# A two-helix minibinder against formimidoyltetrahydrofolate cyclodeaminase

The starting design was a 70-residue minibinder that laid two helices against a helical face of formimidoyltetrahydrofolate cyclodeaminase from Clostridia.

Target sequence: MRLRDQKVSEFLETVSSKSPAPGGGSVSALAGALGASLATMVGNLTIGKKRYQKLSKSYQRDIDEAFENMQVISKNIENLIDEDKEAFDNVMTAIKMPKETEEEKEKRKQELEKATYRAMEVPLQIARESLKALNGMKPFVLYGNPNAITDIGVGASMARTAIDGAIYNVRINLMDIEDESFVKETMAELTFISQESDEMLKEIKSFVENKLTN

Starting binder: SKIVVAIALEVMDLIQYHPEITGGKKNPELDKLFRKAMVLVFEAYNGDKEALKELRKVVKEIKKKIKELE

Computed backbone of the complex, before any changes:
Amino acid sequence: MRLRDQKVSEFLETVSSKSPAPGGGSVSALAGALGASLATMVGNLTIGKKRYQKLSKSYQRDIDEAFENMQVISKNIENLIDEDKEAFDNVMTAIKMPKETEEEKEKRKQELEKATYRAMEVPLQIARESLKALNGMKPFVLYGNPNAITDIGVGASMARTAIDGAIYNVRINLMDIEDESFVKETMAELTFISQESDEMLKEIKSFVENKLTN
Amino acid sequence: SKIVVAIALEVMDLIQYHPEITGGKKNPELDKLFRKAMVLVFEAYNGDKEALKELRKVVKEIKKKIKELE
Repeated sequence: MRLRDQKVSEFLETVSSKSPAPGGGSVSALAGALGASLATMVGNLTIGKKRYQKLSKSYQRDIDEAFENMQVISKNIENLIDEDKEAFDNVMTAIKMPKETEEEKEKRKQELEKATYRAMEVPLQIARESLKALNGMKPFVLYGNPNAITDIGVGASMARTAIDGAIYNVRINLMDIEDESFVKETMAELTFISQESDEMLKEIKSFVENKLTN
Repeated sequence: SKIVVAIALEVMDLIQYHPEITGGKKNPELDKLFRKAMVLVFEAYNGDKEALKELRKVVKEIKKKIKELE
């Protein structure tokens, strides 16, 4: 059974168990999917309503596009919940491969390296998709249904949580990658993702706080 | 900086919509271009104007190679 098909209570029990997976990676993906889902909800509460109909055609298109993109992002991150566990399982499988002959040692080494790169790539995709979600929340913050302003605030926080958790998981897997230029290049991307998520979350939270105090 | 962020998000979209280029041996040349693009994003985001010019060229090359696969 896929993780994303479990009841919420069952997923939480699975995460809480002695099993090393699902863990922080799958949980980070769930946070990102929840963030994107909240933004999608705000889109559903905005599009076609009286306030939306009074917006310029340009603003309506910005909202419509953000809504369509957010649904794709939500689906992509939802898939990554299970891809993260699969990537972990593939590393464990590679570790258990035969290693008695030189041919077996070489095959095992190649499969373990491949699995390690995939185990790093999945959380990197979680971070990327979650940054896209966070950026895509801006039209909803600016022009969305004001009665759902706190839901977009929670959604932004969930997306940031996904980014932070995903970056931890990328970094831990990078420790097992020997290609120093690849590691340096990946760290540069992570730093950009972290820096931009800081700026976007600050902007969104500032807007939410202003609405709550005025 | 908004231009740099817009380019970065576009590059991330290209990666997500074209799984044949993610991580590894399926298309090593394209994978290298995506990694180069994201390094240039980081540099341009932090003020390197020459990195921004190079980033635009790299993104054009990425799009061209993706179109050749379609």

All structures and changes in binding described here were computed, not measured.

The binder's first helix set L9 and M12 against the target's L131, while D13 formed a salt bridge with target K132. Its second helix ran along the target from F182 to E196. Binder residues A8, M12, M38, V41 and Y45 gathered around the target's F192.

## T22S

The T22S variant was predicted to bind better than the starting design, and it became the current lead. Binder T22 had only grazed target E121 and Q125, and serine, a methyl group smaller, made no lasting contact. The contacts did not explain the gain.

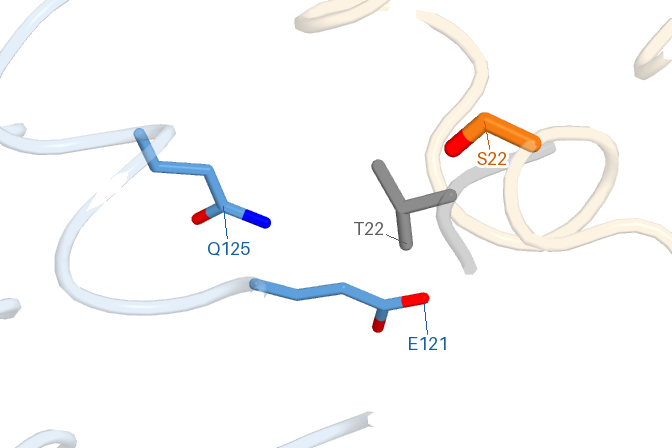
T22S near target E121 and Q125, with the old side chain gray, the new one orange and target residues blue. The close-ups each come from a single predicted structure, whose polar contacts are dashed; the discussion ignores those that don't recur across predictions.

## Y45R

In the model, Y45R performed far worse than the current lead. The binder's tyrosine had rested against target F192, Q195 and E196 and hydrogen-bonded to E196. With arginine, no reliable bound arrangement emerged. Arginine can pair with glutamate, but that apparently could not replace a flat aromatic ring.

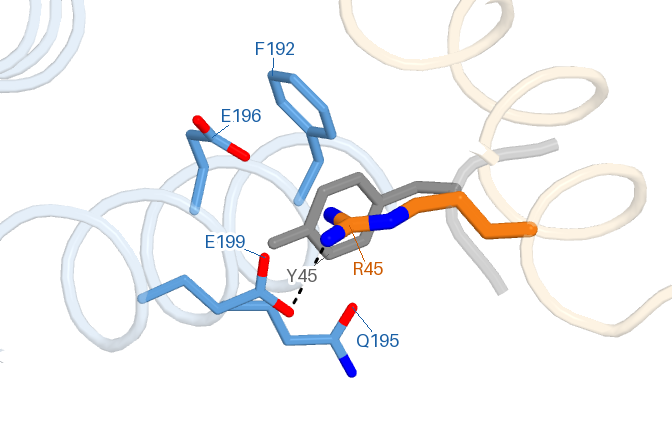
Y45R beside target F192, Q195, E196 and E199.

## V5L/D13E

Bearing V5L/D13E, the binder was expected to bind much less strongly. Its V5 had touched target E196, and its D13 had paired with target K132. Both mutations kept the chemistry but lengthened the side chain, and the binder's placement became uncertain. Either could have been responsible.

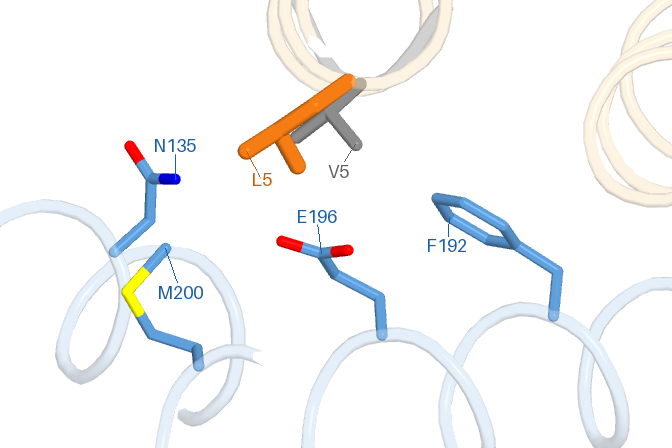
V5L, overlaid on the earlier pose, with target N135, F192, E196 and M200.

## A8I

In the A8I variant, predicted binding was far weaker than in the current lead. The binder's alanine had sat directly against target F192, and isoleucine gave no dependable complex. The site probably had little room beyond a methyl group.

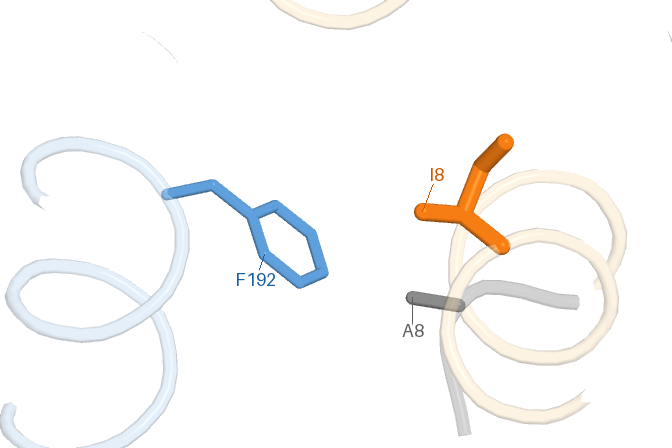
A8I beside target F192.

## K2Y

Modelling of K2Y indicated impaired binding. Binder K2 had been close to target K138, a pairing of like charges. Tyrosine removed that charge but found no stable partner. Relieving a repulsion might be expected to help, so the contacts left this loss unexplained.

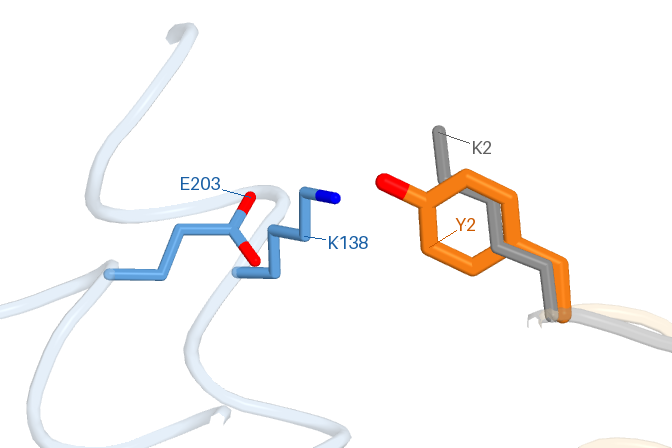
K2Y near target K138 and E203.

## R35E

With R35E, the computed verdict was a large impairment. The binder's arginine had leaned on target F182 and formed a salt bridge with E185. Glutamate left the binder without a convincing position, plausibly because it turned that attraction into repulsion.

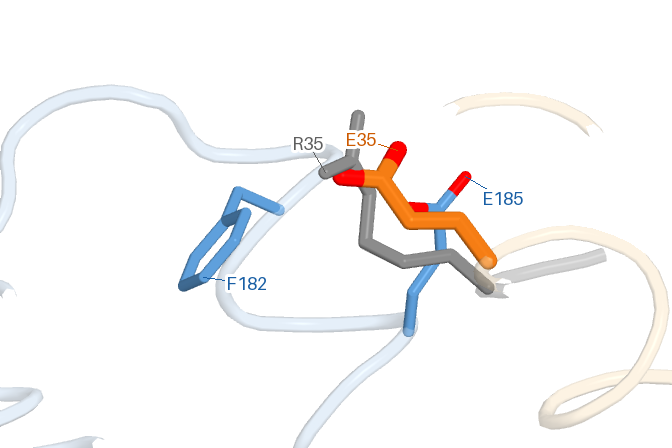
R35E, overlaid on the earlier pose, with target F182 and E185.

## L9A

The L9A variant was predicted to be much less able to bind. In the current lead, L9 had nestled against target K132 and N135. Alanine yielded no well-defined complex, which suggested that this position needed enough nonpolar bulk to reach the target helix.

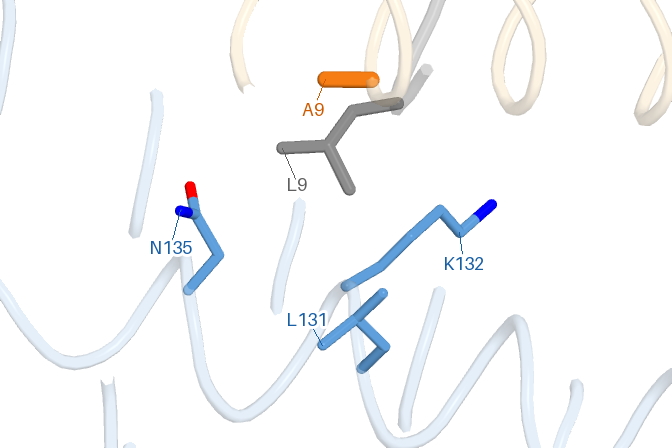
L9A, overlaid on the earlier pose, with target L131, K132 and N135.

## G23P/F42G

The G23P/F42G form was modelled as binding worse than the current lead. At binder loop position 23, proline brushed target E121 just as glycine had. F42 had covered target A188 and T191, whereas glycine there held no contact, and binder N46 also lost a hydrogen bond to target Q195. Removing the ring seemed the likelier cause, though neither mutation was tried alone.

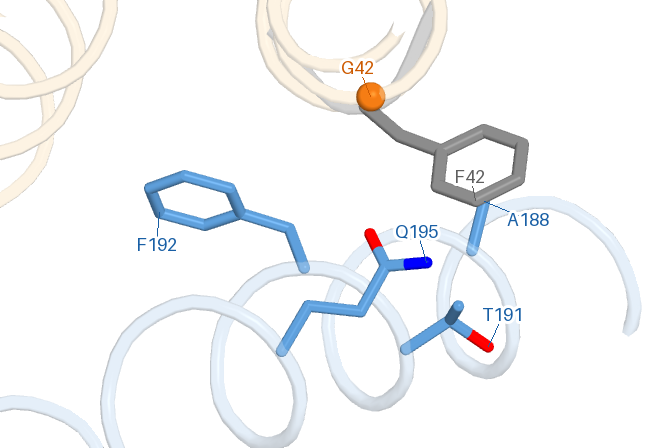
F42G beside target A188, T191, F192 and Q195.

## Y45L

Carrying Y45L, the binder was expected to hold the target far less tightly, and its placement was unresolved. Leucine remained hydrophobic but lacked the ring that had met target F192 and the hydroxyl available to E196. Together with Y45R, this suggested that neither a charge nor a plain nonpolar side chain could stand in for tyrosine.

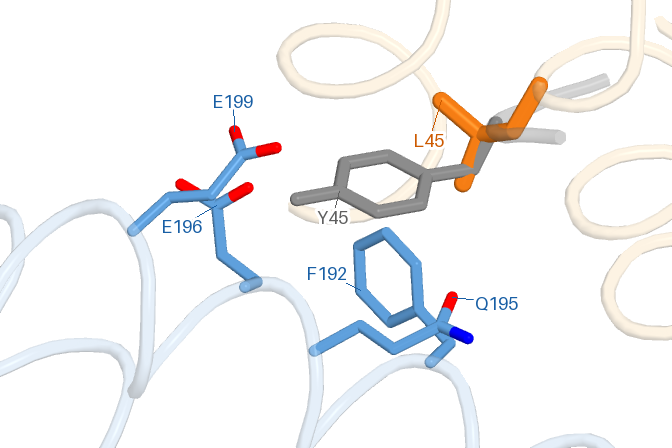
Y45L beside target F192, Q195, E196 and E199.

## M38V

In the M38V variant, the computed interaction was much weaker than in the current lead. The binder's long, flexible methionine had reached target E189 and F192. Valine produced no trustworthy pose, perhaps because it was too short and branched too near the backbone to fill that space.

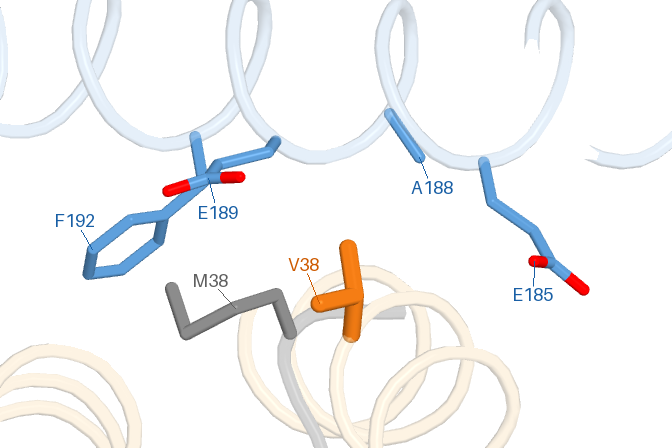
M38V beside target E185, A188, E189 and F192.

## V39K

The prediction for V39K was severely impaired binding. Binder V39 had lain against target E185, and with lysine the model could not settle on a complex. Opposite charges looked attractive, but a compact side chain may have mattered more beside the existing bridge from binder R35.

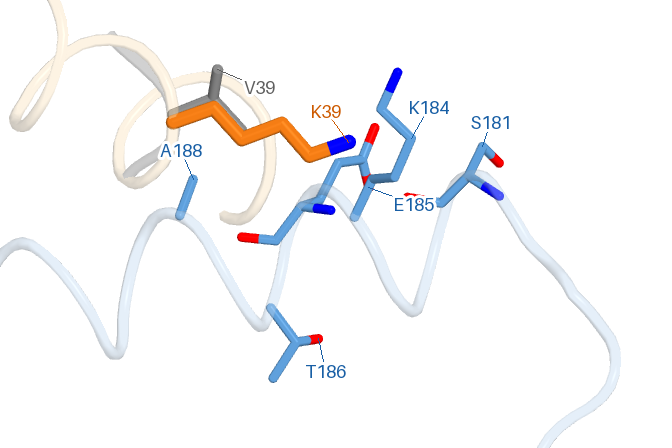
V39K, overlaid on the earlier pose, with target S181, K184, E185, T186 and A188.

## V5T/N46Q

Introducing V5T/N46Q brought a steep fall in predicted binding, with no clear docking position. Threonine added a hydroxyl where binder V5 had met target E196. Glutamine lengthened binder N46, which had hydrogen-bonded to target Q195. The two effects could not be separated.

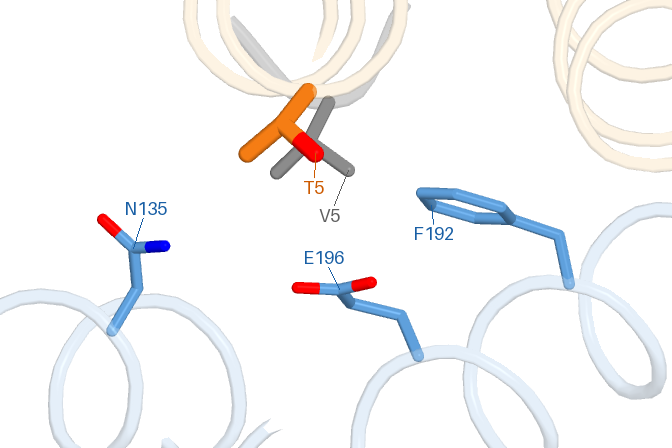
V5T, overlaid on the earlier pose, with target N135, F192 and E196.

## A8T

The A8T variant was expected to be far less able to bind. Like isoleucine, threonine put a branched side chain where the binder's alanine had met target F192, and it too gave no reliable pose. That a smaller, polar replacement also fared badly supported the idea of a tight space.

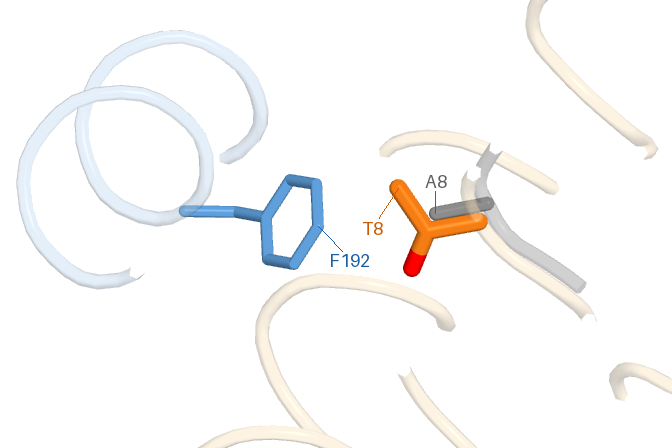
A8T beside target F192.

## Q16R

In the model, Q16R outperformed the current lead and took its place, with S22 retained. The binder's glutamine had been resting against target E129, while arginine lay against N76 on another helix. Its longer reach may have suited this polar patch, although no salt bridge to E129 appeared.

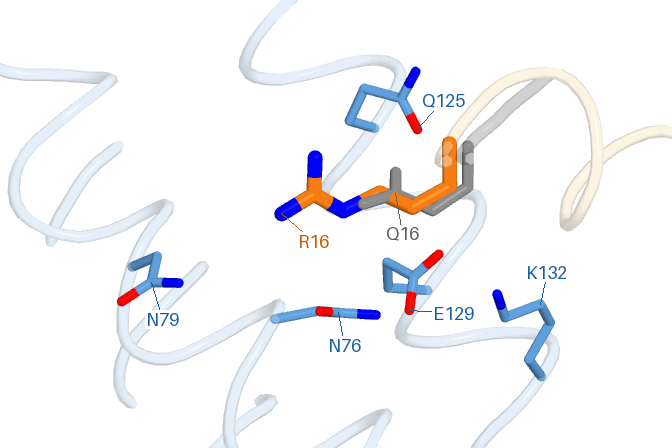
Q16R among target N76, N79, Q125, E129 and K132.

## V5A

Bearing V5A, the binder was predicted to bind much more weakly. Alanine trimmed the side chain that had touched target E196, and the complex became ill-defined. This variant isolated position 5 and suggested that valine's bulk mattered. Its shape and nonpolar character may also have counted, given the paired leucine and threonine variants.

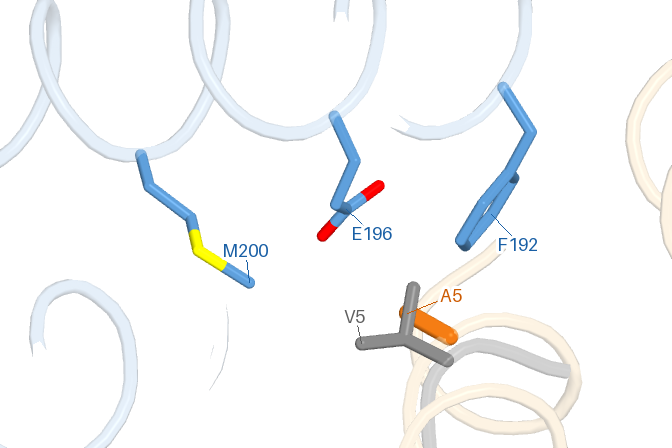
V5A beside target F192, E196 and M200.

## L9F/S22T

In the L9F/S22T variant, modelled binding was stronger than in the current lead, and both mutations were carried forward. Phenylalanine kept the leucine's contacts with target L131, K132 and N135 and also reached M200. Binder position 22 had no persistent contact as either residue.

The gain came even though binder M12 lost touch with target L131 and F192, and binder K26 lost a salt bridge to target E121. Extra bulk at position 9 was a plausible explanation, consistent with L9A, but L9F was not tried alone.

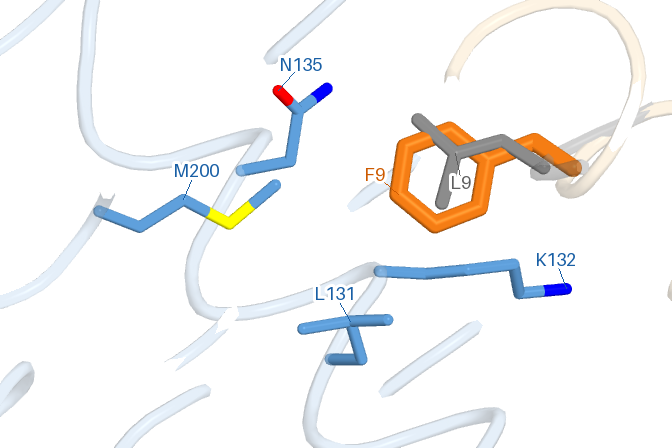
L9F beside target L131, K132, N135 and M200.

## R16A

Modelling of R16A pointed to greatly impaired binding, so the current lead stood. In that lead, binder R16 lay against target N76 and hydrogen-bonded to both N76 and Q125. Alanine could make neither bond and gave no credible pose. Across alanine, glutamine and arginine, a long polar side chain appeared to suit this position.

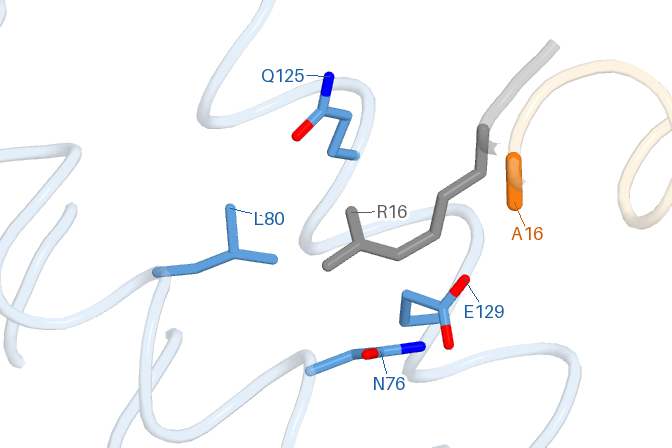
R16A near target N76, L80, Q125 and E129.

## What the predictions favored

The best design was the L9F/S22T variant, with a confidently modelled interface and far better predicted binding than the start. Because position 22 had returned to threonine, it differed from the start only by L9F and Q16R.

Final binder: SKIVVAIAFEVMDLIRYHPEITGGKKNPELDKLFRKAMVLVFEAYNGDKEALKELRKVVKEIKKKIKELE

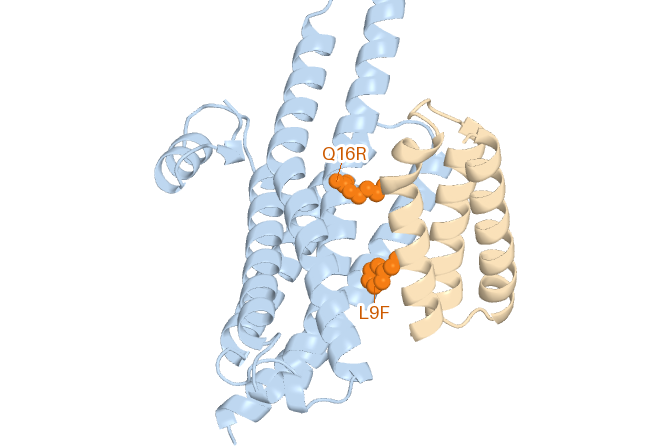
The final complex, with the target pale blue, the binder pale orange and the side chains at L9F and Q16R as orange spheres.

The predictions favored a close fit around target F192, with a small alanine at binder position 8, a flexible methionine at 38 and a tyrosine at 45 that also hydrogen-bonded to target E196. They favored compact valines at 5 and 39, and probably an aromatic ring at 42.

Beside target L131 and M200, binder position 9 did best with a large hydrophobic residue. Arginine suited position 16, facing target N76 and Q125, and position 35, facing target E185. The best design also kept D13 paired with target K132 and N46 bonded to target Q195, though neither was varied alone.

The changes to avoid were crowding binder position 8, shortening 5, 9, 16 or 38, replacing Y45 and reversing the charge at 35. Charge matching alone was a poor guide, since positive residues at 39 and 45 sharply lowered predicted binding despite nearby target glutamates.